A tyrosine in a loop near the C-terminus marks the site studied here on a GAD-like domain-containing protein from Actinomyces. The sequence shown may be a single domain of that protein, and the binder is a 112-residue nanobody (VHH). The structures and binding effects described, however believable, come from computation and have not been measured.

Target sequence: FGFDGFGQGRSWITDPVEWAPVVDAWLEGIDLPFPPQRWHCIARTTLGTMRLWGEISGPALDIDVIDGAIYPNASEAEDMTDPVVRERSGCINFTDPLEDLDDDEVTGRPLAVEGIERLGVPGADEVLGFVPPLSFGGQVSADRLSVQKAVPYLVGLAQSTPRYLGMDFMAAWGGA

Starting nanobody: EVQLVESGGGLVQAGGSLRLSCVASGIPLGTYRQAWYRQPPGNERDWVATINGERTRYADSVKGRFTVSRDNAKNTLYLQMNSLEPEDTATYYCWDKITKIWGQGTLVTVSS

Co-folded model of the target and the binder:
Amino acid sequence: FGFDGFGQGRSWITDPVEWAPVVDAWLEGIDLPFPPQRWHCIARTTLGTMRLWGEISGPALDIDVIDGAIYPNASEAEDMTDPVVRERSGCINFTDPLEDLDDDEVTGRPLAVEGIERLGVPGADEVLGFVPPLSFGGQVSADRLSVQKAVPYLVGLAQSTPRYLGMDFMAAWGGA
Amino acid sequence: EVQLVESGGGLVQAGGSLRLSCVASGIPLGTYRQAWYRQPPGNERDWVATINGERTRYADSVKGRFTVSRDNAKNTLYLQMNSLEPEDTATYYCWDKITKIWGQGTLVTVSS
């Protein structure tokens, strides 16, 4: 099927070939807690948050592009050694859709919802992004969002946003 | 369950300082985004400060006077408030981005 995940999970299934430059830019210089491997973007949100699939570790990384955080999930990686789990993990975009979690700091409303109300639903090659990037200052507010071409915007954002390895939430609290 | 509990509020003279604490249970604060908000009497809740990773951001009205920080060993978020003004009088709340949970608030009153 073509992508049409908007409105329910606020996520899009991505073409890994088209998004490879984004993955490369966002992971550059990050010491991941997984064996060396190739990572592919398999989903992204309206605001550009990404889910990555590792060829060894499966869907074990999410990238929050607003915060600059790369979140590992080792429980997804450990499960890839089981063929049943590996097959089930391939459905993750449908069973656990990726979401935008940011609220607007001024209004308290969901940032992506406000962005869509003002700017419309972005196309498959577009995201709603801050201009200038949040790292240059200012509040997380929908009035600072604009429609951007996803790949060039997110590549540039990786260069202007401090990126860091986030905490593995599931490992820290015993998993769910 | 996930809980955020604020403390450290009280009455302070203008020019004084207070340090607020927000202790989290049920989730590591770690590297995620957390924020402080405040609700002045009779007004809506306003954003005060945000921390994610080591990056911090502040509302213009508090920049240079307030500092947000986090102690991951204690799973506690802090707001150091210096040079307090009567306009800083409010109930202060902490908030976590992942769970979207709010604390119950701690009252700060700044007298002139």

Residues are numbered sequentially along each chain, not by an antibody scheme. At the start, the nanobody's CDR1 lies along the target loop that begins near that tyrosine, Y164, and runs toward F169. Binder R33, R57, K97 and K100 face acidic target residues, drawn from D64, D67, D102, D103 and E105. Each step makes replacements in the running best, initially this design, and is compared with it.

The first step is K100->R in CDR3. The lysine forms a salt bridge with target D103, rests against L101 and D103, and hydrogen-bonds to the L101 backbone. The variant is a poorer predicted binder and is set aside. Arginine keeps the salt bridge and both interactions with L101 but no longer packs against D103, while binder N52 gains a hydrogen bond to target Y164. These small differences do not clearly explain the decline.

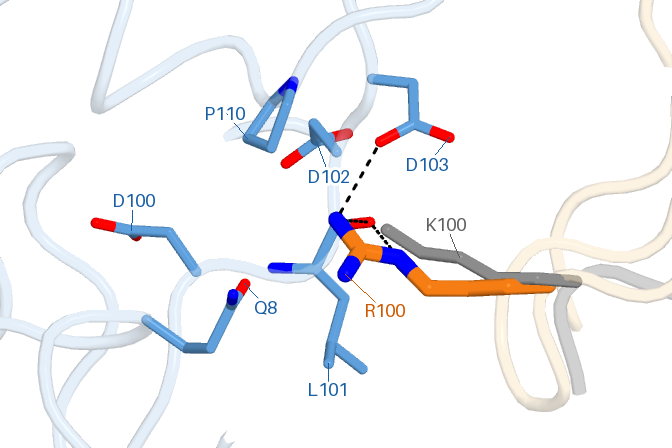
K100->R beside target L101, D102 and D103, with the old side chain in gray, the new one in orange and target residues in blue. Only one of the repeated predictions is pictured each time, with dashes for its possible hydrogen bonds; the text counts only contacts that most of the models share.

Step 2 combines R33->Y + G53->N. In CDR1, R33 forms salt bridges with target D67 and D102; in CDR2, the G53 backbone hydrogen-bonds to target Y164. The pair underperforms badly in silico. Y33 only grazes the acidic patch, N53 rests on Y164, and the pose shifts, bringing binder Y37 and W47 onto target D103 and breaking the hydrogen bonds of binder T50 and N52. Removing a positive charge from between aspartates is a likely cause, although neither replacement is tested alone.

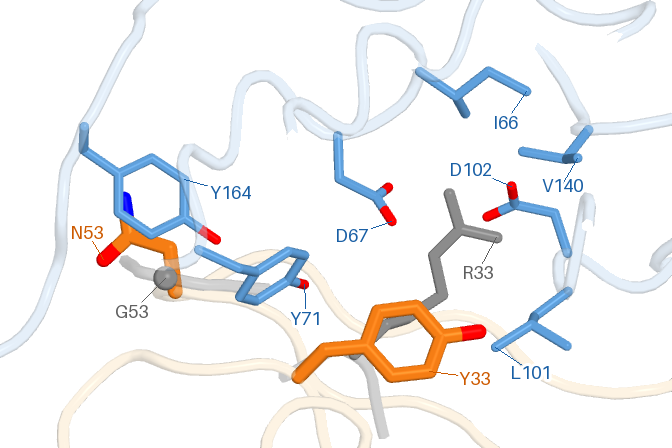
R33->Y + G53->N, shown with target D67, Y71, D102 and Y164.

Next comes T50->G + I98->T. T50 in CDR2 hydrogen-bonds to target E105, and I98 in CDR3 lightly brushes target L101. The calculation strongly disfavors the combination and yields no reliable complex. Glycine lacks the hydroxyl and may loosen the local structure, while threonine offers less hydrophobic surface than isoleucine. Either could be responsible.

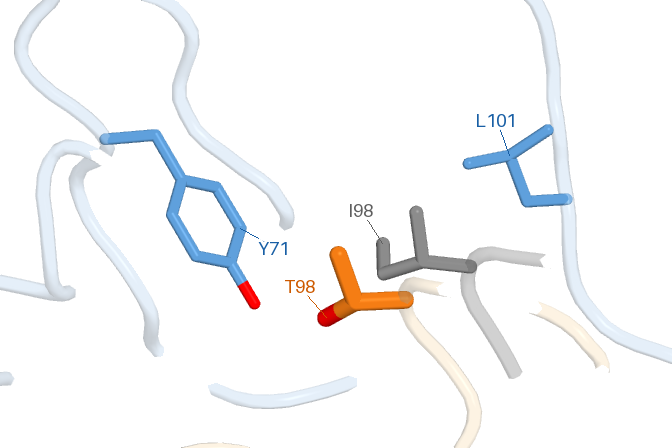
I98->T near target Y71 and L101.

Step 4, K97->I, concerns a CDR3 lysine that forms salt bridges with target D64, D67 and D102 and lies against L101. The result is a far poorer predicted binder, for which no trustworthy pose emerges. Isoleucine is short, branched and uncharged, so it probably leaves the clustered aspartates without a counter-charge. As a single replacement, this is direct evidence that the modelled interface depends on K97.

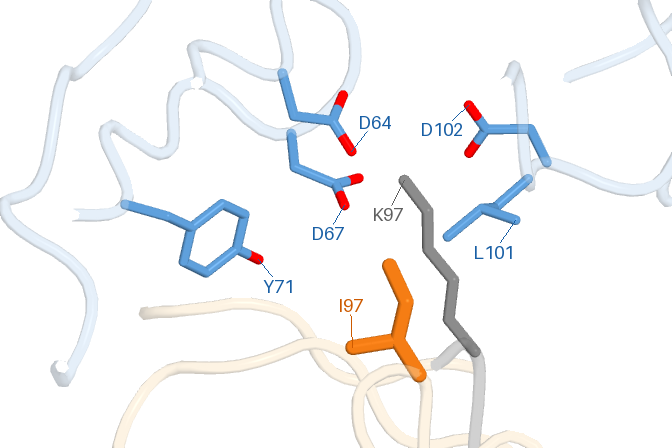
K97->I among target D64, D67, L101 and D102.

In step 5 the replacement is T31->N in CDR1. The threonine packs against target Y164, hydrogen-bonds to it through its own backbone, and also bonds to the M167 backbone. This design outperforms the start in silico and becomes the running best. N31 retains those interactions, adding packing against G166 and a hydrogen bond to the L165 backbone. An amide can both donate and accept hydrogen bonds, which plausibly suits the exposed main chain of this loop.

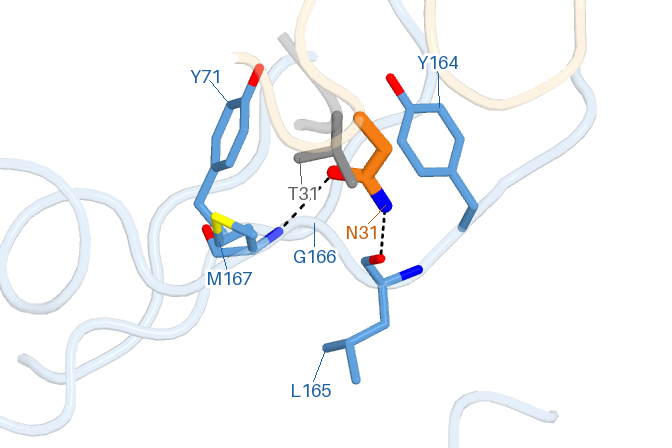
T31->N beside target Y164, L165, G166 and M167.

Step 6 makes N31->L, at the asparagine that now touches target Y164 and G166 and bonds to the L165 and M167 backbone. It is heavily disfavored by the calculation, so N31 stays. Leucine keeps the contacts with Y164 but loses those with the rest of the loop, and binder G53 loses its bond to Y164. Since leucine is close to asparagine in size, the position appears to need polar groups as well as bulk.

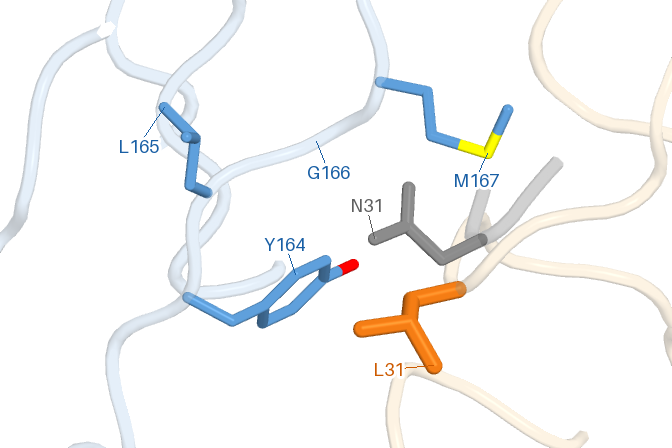
N31->L along the target loop from Y164 to M167.

Step 7 applies K100->R with N31 in place. Here the lysine packs on target L101, bonds to its backbone and pairs with D103. The variant is a better predicted binder, and R100 is carried forward. The arginine itself keeps only the packing on L101. Elsewhere, binder N52 gains packing and a hydrogen bond with target Y164, and binder Y32 reaches G166, while the bonds from Y32 to F169 and from G53 to Y164 disappear. Given the opposite result in step 1, the gain may reflect a resettling of the whole interface more than any advantage of arginine.

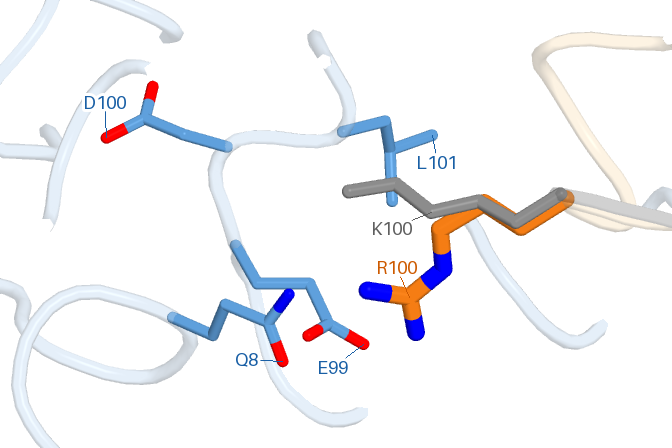
K100->R near target E99, D100 and L101, with the earlier binder superimposed on the new pose.

Step 8 pairs G53->N + T99->H. G53 now only skims target Y164, and T99 in CDR3 has no consistent target contact. The calculation favors the pair, and both enter the running best. N53 packs against Y164, whereas H99 remains without a steady partner. Giving the tyrosine ring another side chain to rest on is the visible explanation, but an indirect contribution from H99 cannot be excluded.

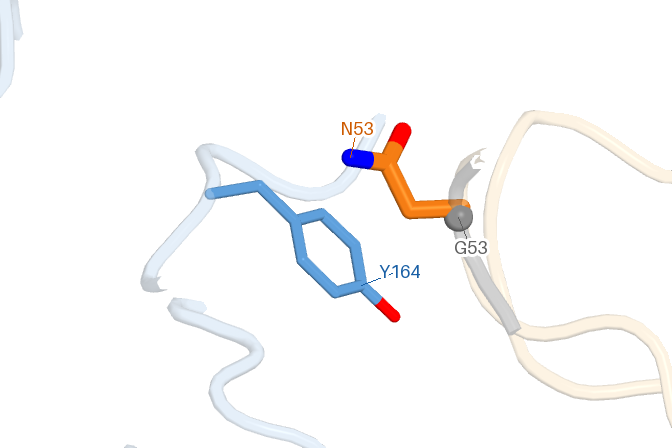
G53->N next to target Y164.

The replacement in step 9 is Y32->Q. This CDR1 tyrosine lies against target Y71, G166, M167 and D168 and hydrogen-bonds to the backbone of the last two. The variant performs about equally in silico, and Y32 is retained. Glutamine loses the hydrogen bonds and packs on Y71 and F169, while binder P28 picks up target M167 and binder H99 picks up F169. The new packing may offset the losses, suggesting that an aromatic ring is not essential here.

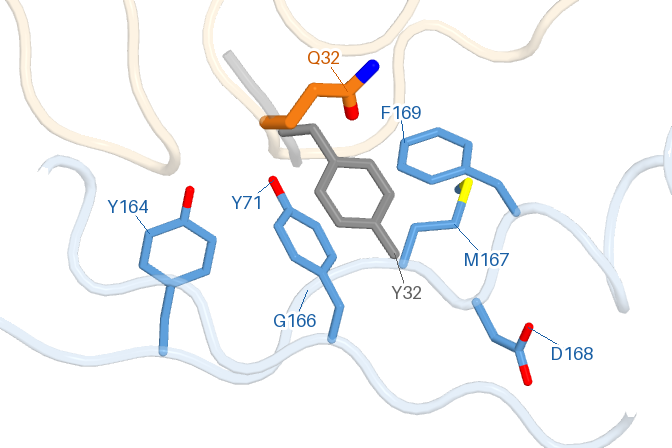
Y32->Q between target Y71 and the segment from G166 to F169.

Step 10, N31->T, restores the starting residue where asparagine packs on target Y164 and G166 and bonds to the L165 and M167 backbone. The design underperforms in silico. T31 contacts only Y164, through packing and a backbone hydrogen bond. In agreement with step 5, the shorter, branched side chain seems less able to engage the loop's main chain.

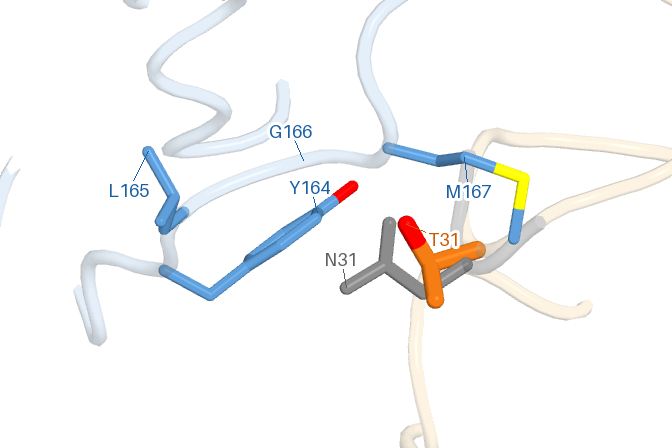
N31->T with target Y164, L165, G166 and M167.

Step 11 introduces G30->I + N53->D. G30 in CDR1 makes marginal contact with target M167, and N53 rests on Y164. Together they give a much poorer predicted binder. I30 gains no real contact and D53 has no steady one. Binder N31 loses its bonds to the L165 and M167 backbone and Y32 leaves G166, although P28 now meets M167. A bulky residue at 30 may disturb CDR1, and a carboxylate at 53 may be unwelcome near an acidic surface; the two effects cannot be separated.

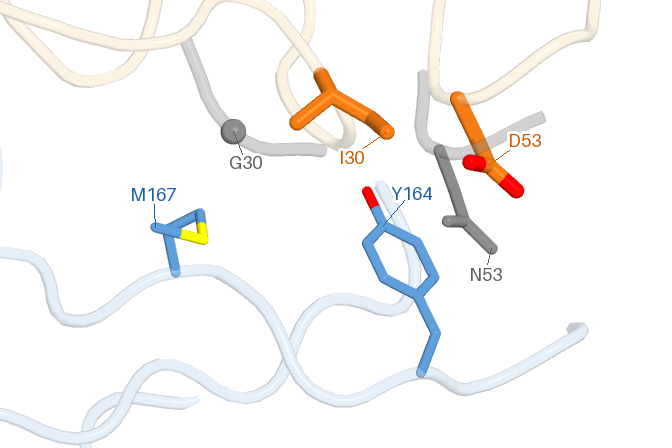
G30->I + N53->D near target Y164 and M167.

Step 12 changes both asparagines beside target Y164, with N31->D + N53->G. Each packs on that ring, and N31 also engages L165, G166 and M167. The calculation disfavors this variant by a wide margin. D31 and G53 both bond to Y164 through their backbones, and D31 still packs on it, but the other loop contacts vanish and binder N52 stops packing on the ring. Aspartate lacks the amide's hydrogen-bond donor and glycine has no side chain to pack, so both may contribute.

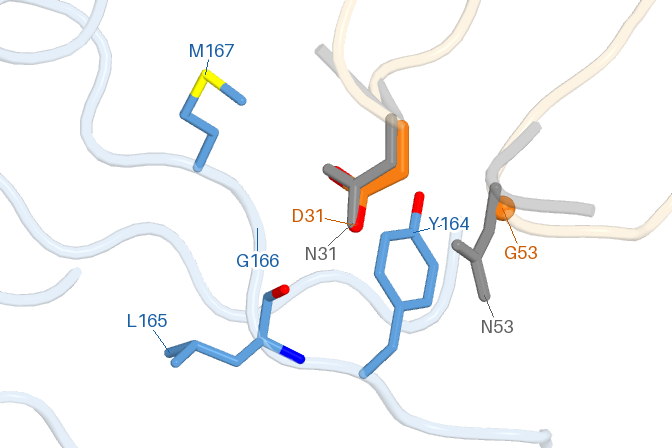
N31->D + N53->G beside the target segment from Y164 to M167.

Step 13 is R55->T, at a CDR2 arginine that leans on target P162. The variant is a comparable predicted binder, and the running best keeps R55. Threonine makes no lasting target contact, while binder N31 gains one with F169. The P162 contact therefore seems to add little, and unlike R33 and K97, this basic residue has no salt bridge to lose.

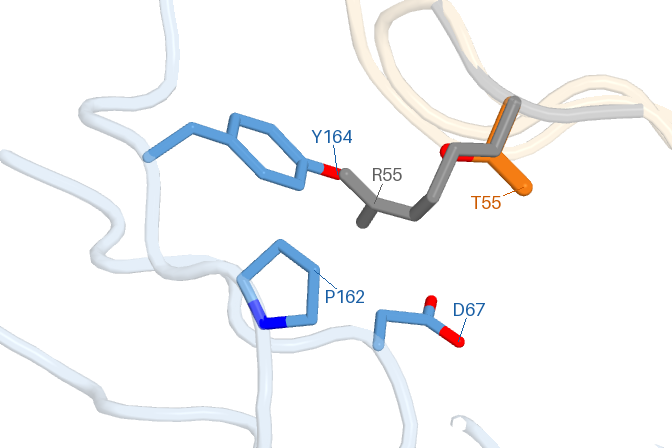
R55->T with target D67, P162 and Y164.

In step 14, N31->T + N53->R again alters the residue bonded to the target's L165 and M167 backbone, together with its partner in packing on Y164. The design underperforms markedly in silico. R53 still lies on Y164, but T31 scarcely reaches it and loses the rest of the loop. The drop exceeds that for N31->T alone, which suggests that the long arginine adds a penalty, perhaps by crowding the site.

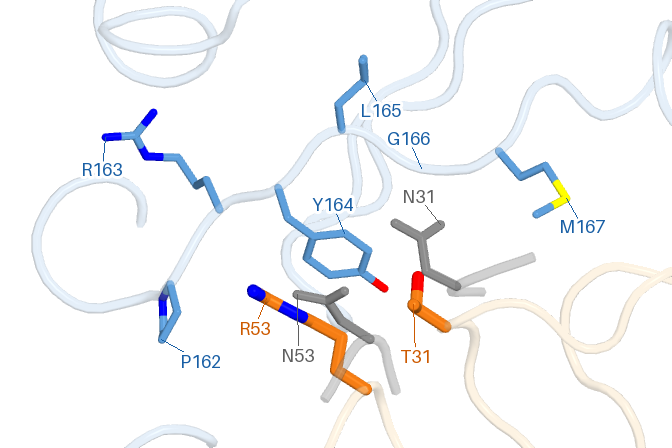
N31->T + N53->R along the target loop from P162 to M167.

Step 15 makes G30->Q alone, at the glycine that just brushes target M167. It is strongly disfavored by the calculation. Glutamine is no better engaged, and binder N31 loses its bond to the M167 backbone, while Y32 leaves G166 and P28 meets M167. Much the same pattern accompanied isoleucine in step 11. Glycine probably permits a CDR1 backbone shape that positions its neighbors, and these larger residues disrupt it.

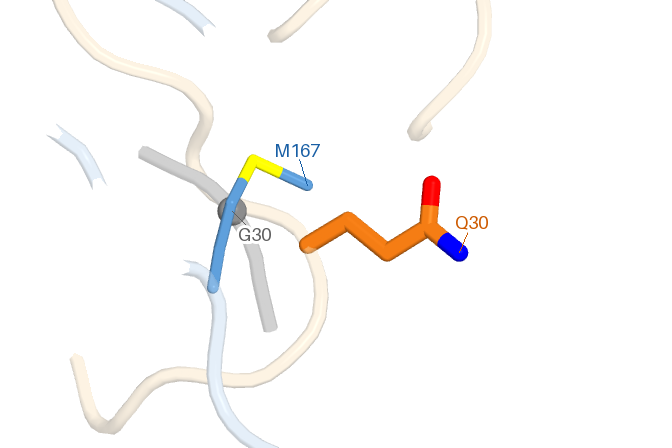
G30->Q beside target M167.

Step 16 is R100->K. In the running best, the arginine packs on target L101 and now forms a salt bridge with E99. The calculation has no clear preference, so R100 remains. Lysine reproduces both interactions. Taken with steps 1 and 7, this suggests that either long, basic side chain can serve, with their order depending on the rest of the design.

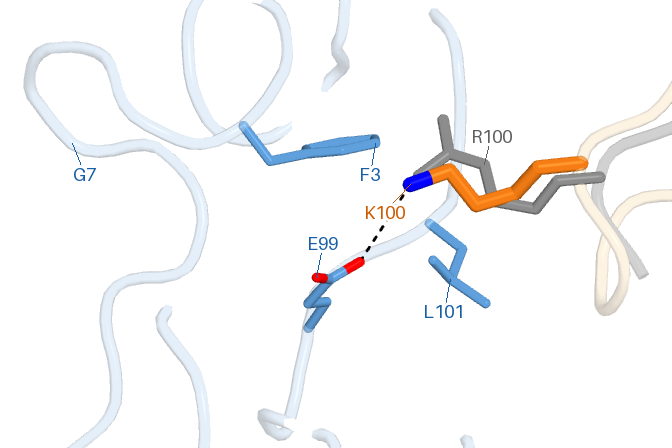
R100->K near target E99 and L101.

Step 17 combines Y32->K + T50->L. Y32 spans target Y71 and the stretch from G166 to D168, while T50 by now has only a glancing contact with E105. The variant is a far poorer predicted binder, with no dependable pose. Lysine may fit badly among largely uncharged neighbors, or leucine may crowd the area near E105. Both designs altered at position 50 lack a reliable pose, but each carries another replacement, so the cause stays open.

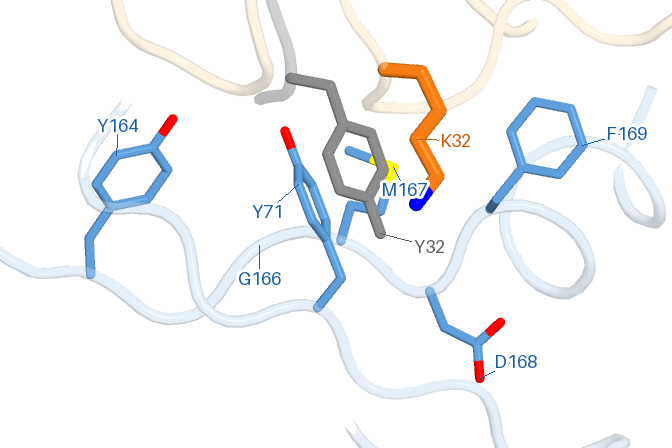
Y32->K with target Y71, Y164 and the segment from G166 to F169.

The best design overall is the one reached in step 8, carrying T31->N + G53->N + T99->H + K100->R. It greatly outperforms the start in silico, and its interface is predicted with confidence.

Final nanobody: EVQLVESGGGLVQAGGSLRLSCVASGIPLGNYRQAWYRQPPGNERDWVATINNERTRYADSVKGRFTVSRDNAKNTLYLQMNSLEPEDTATYYCWDKIHRIWGQGTLVTVSS

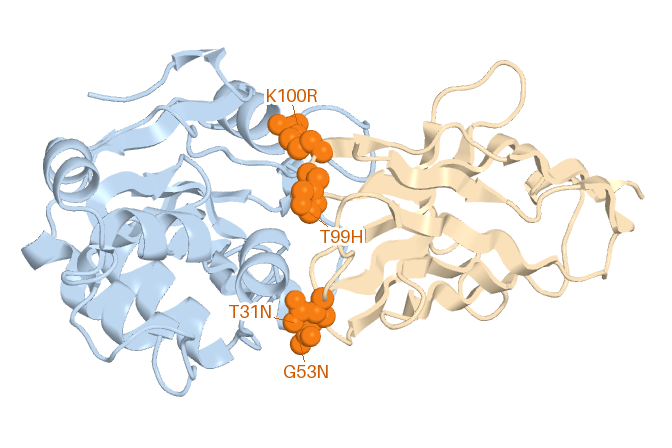
The final complex, with the target in pale blue, the nanobody in pale orange and the side chains that differ from the start as orange spheres.

The predictions favor a binder that pairs positive charge at the target's acidic patch with neutral polar residues along its Y164 loop. Binder K97 supplies charge to target D64, D67 and D102, and R33 reinforces it at D67 and D102, though only K97 is tested alone. Binder R57 pairs with target E105, beside framework W47, and neither is varied. Position 100 accepts lysine or arginine against target E99 and L101.

Along the loop, the calculations prefer asparagine at binder position 31, bonded to the L165 and M167 backbone, with glycine before it at 30. Binder N52 and N53 pack around target Y164, although the benefit of N53 is never separated from that of H99. Position 32 tolerates tyrosine or glutamine against target Y71, and R55 appears dispensable.

The predictions argue against a hydrophobic residue in place of K97, a large side chain at 30, and leucine or threonine at 31. With less certainty, because they appear only in pairs, they also discourage aspartate at 31 or 53, arginine at 53, lysine at 32, threonine at 98, and the loss of R33 or T50.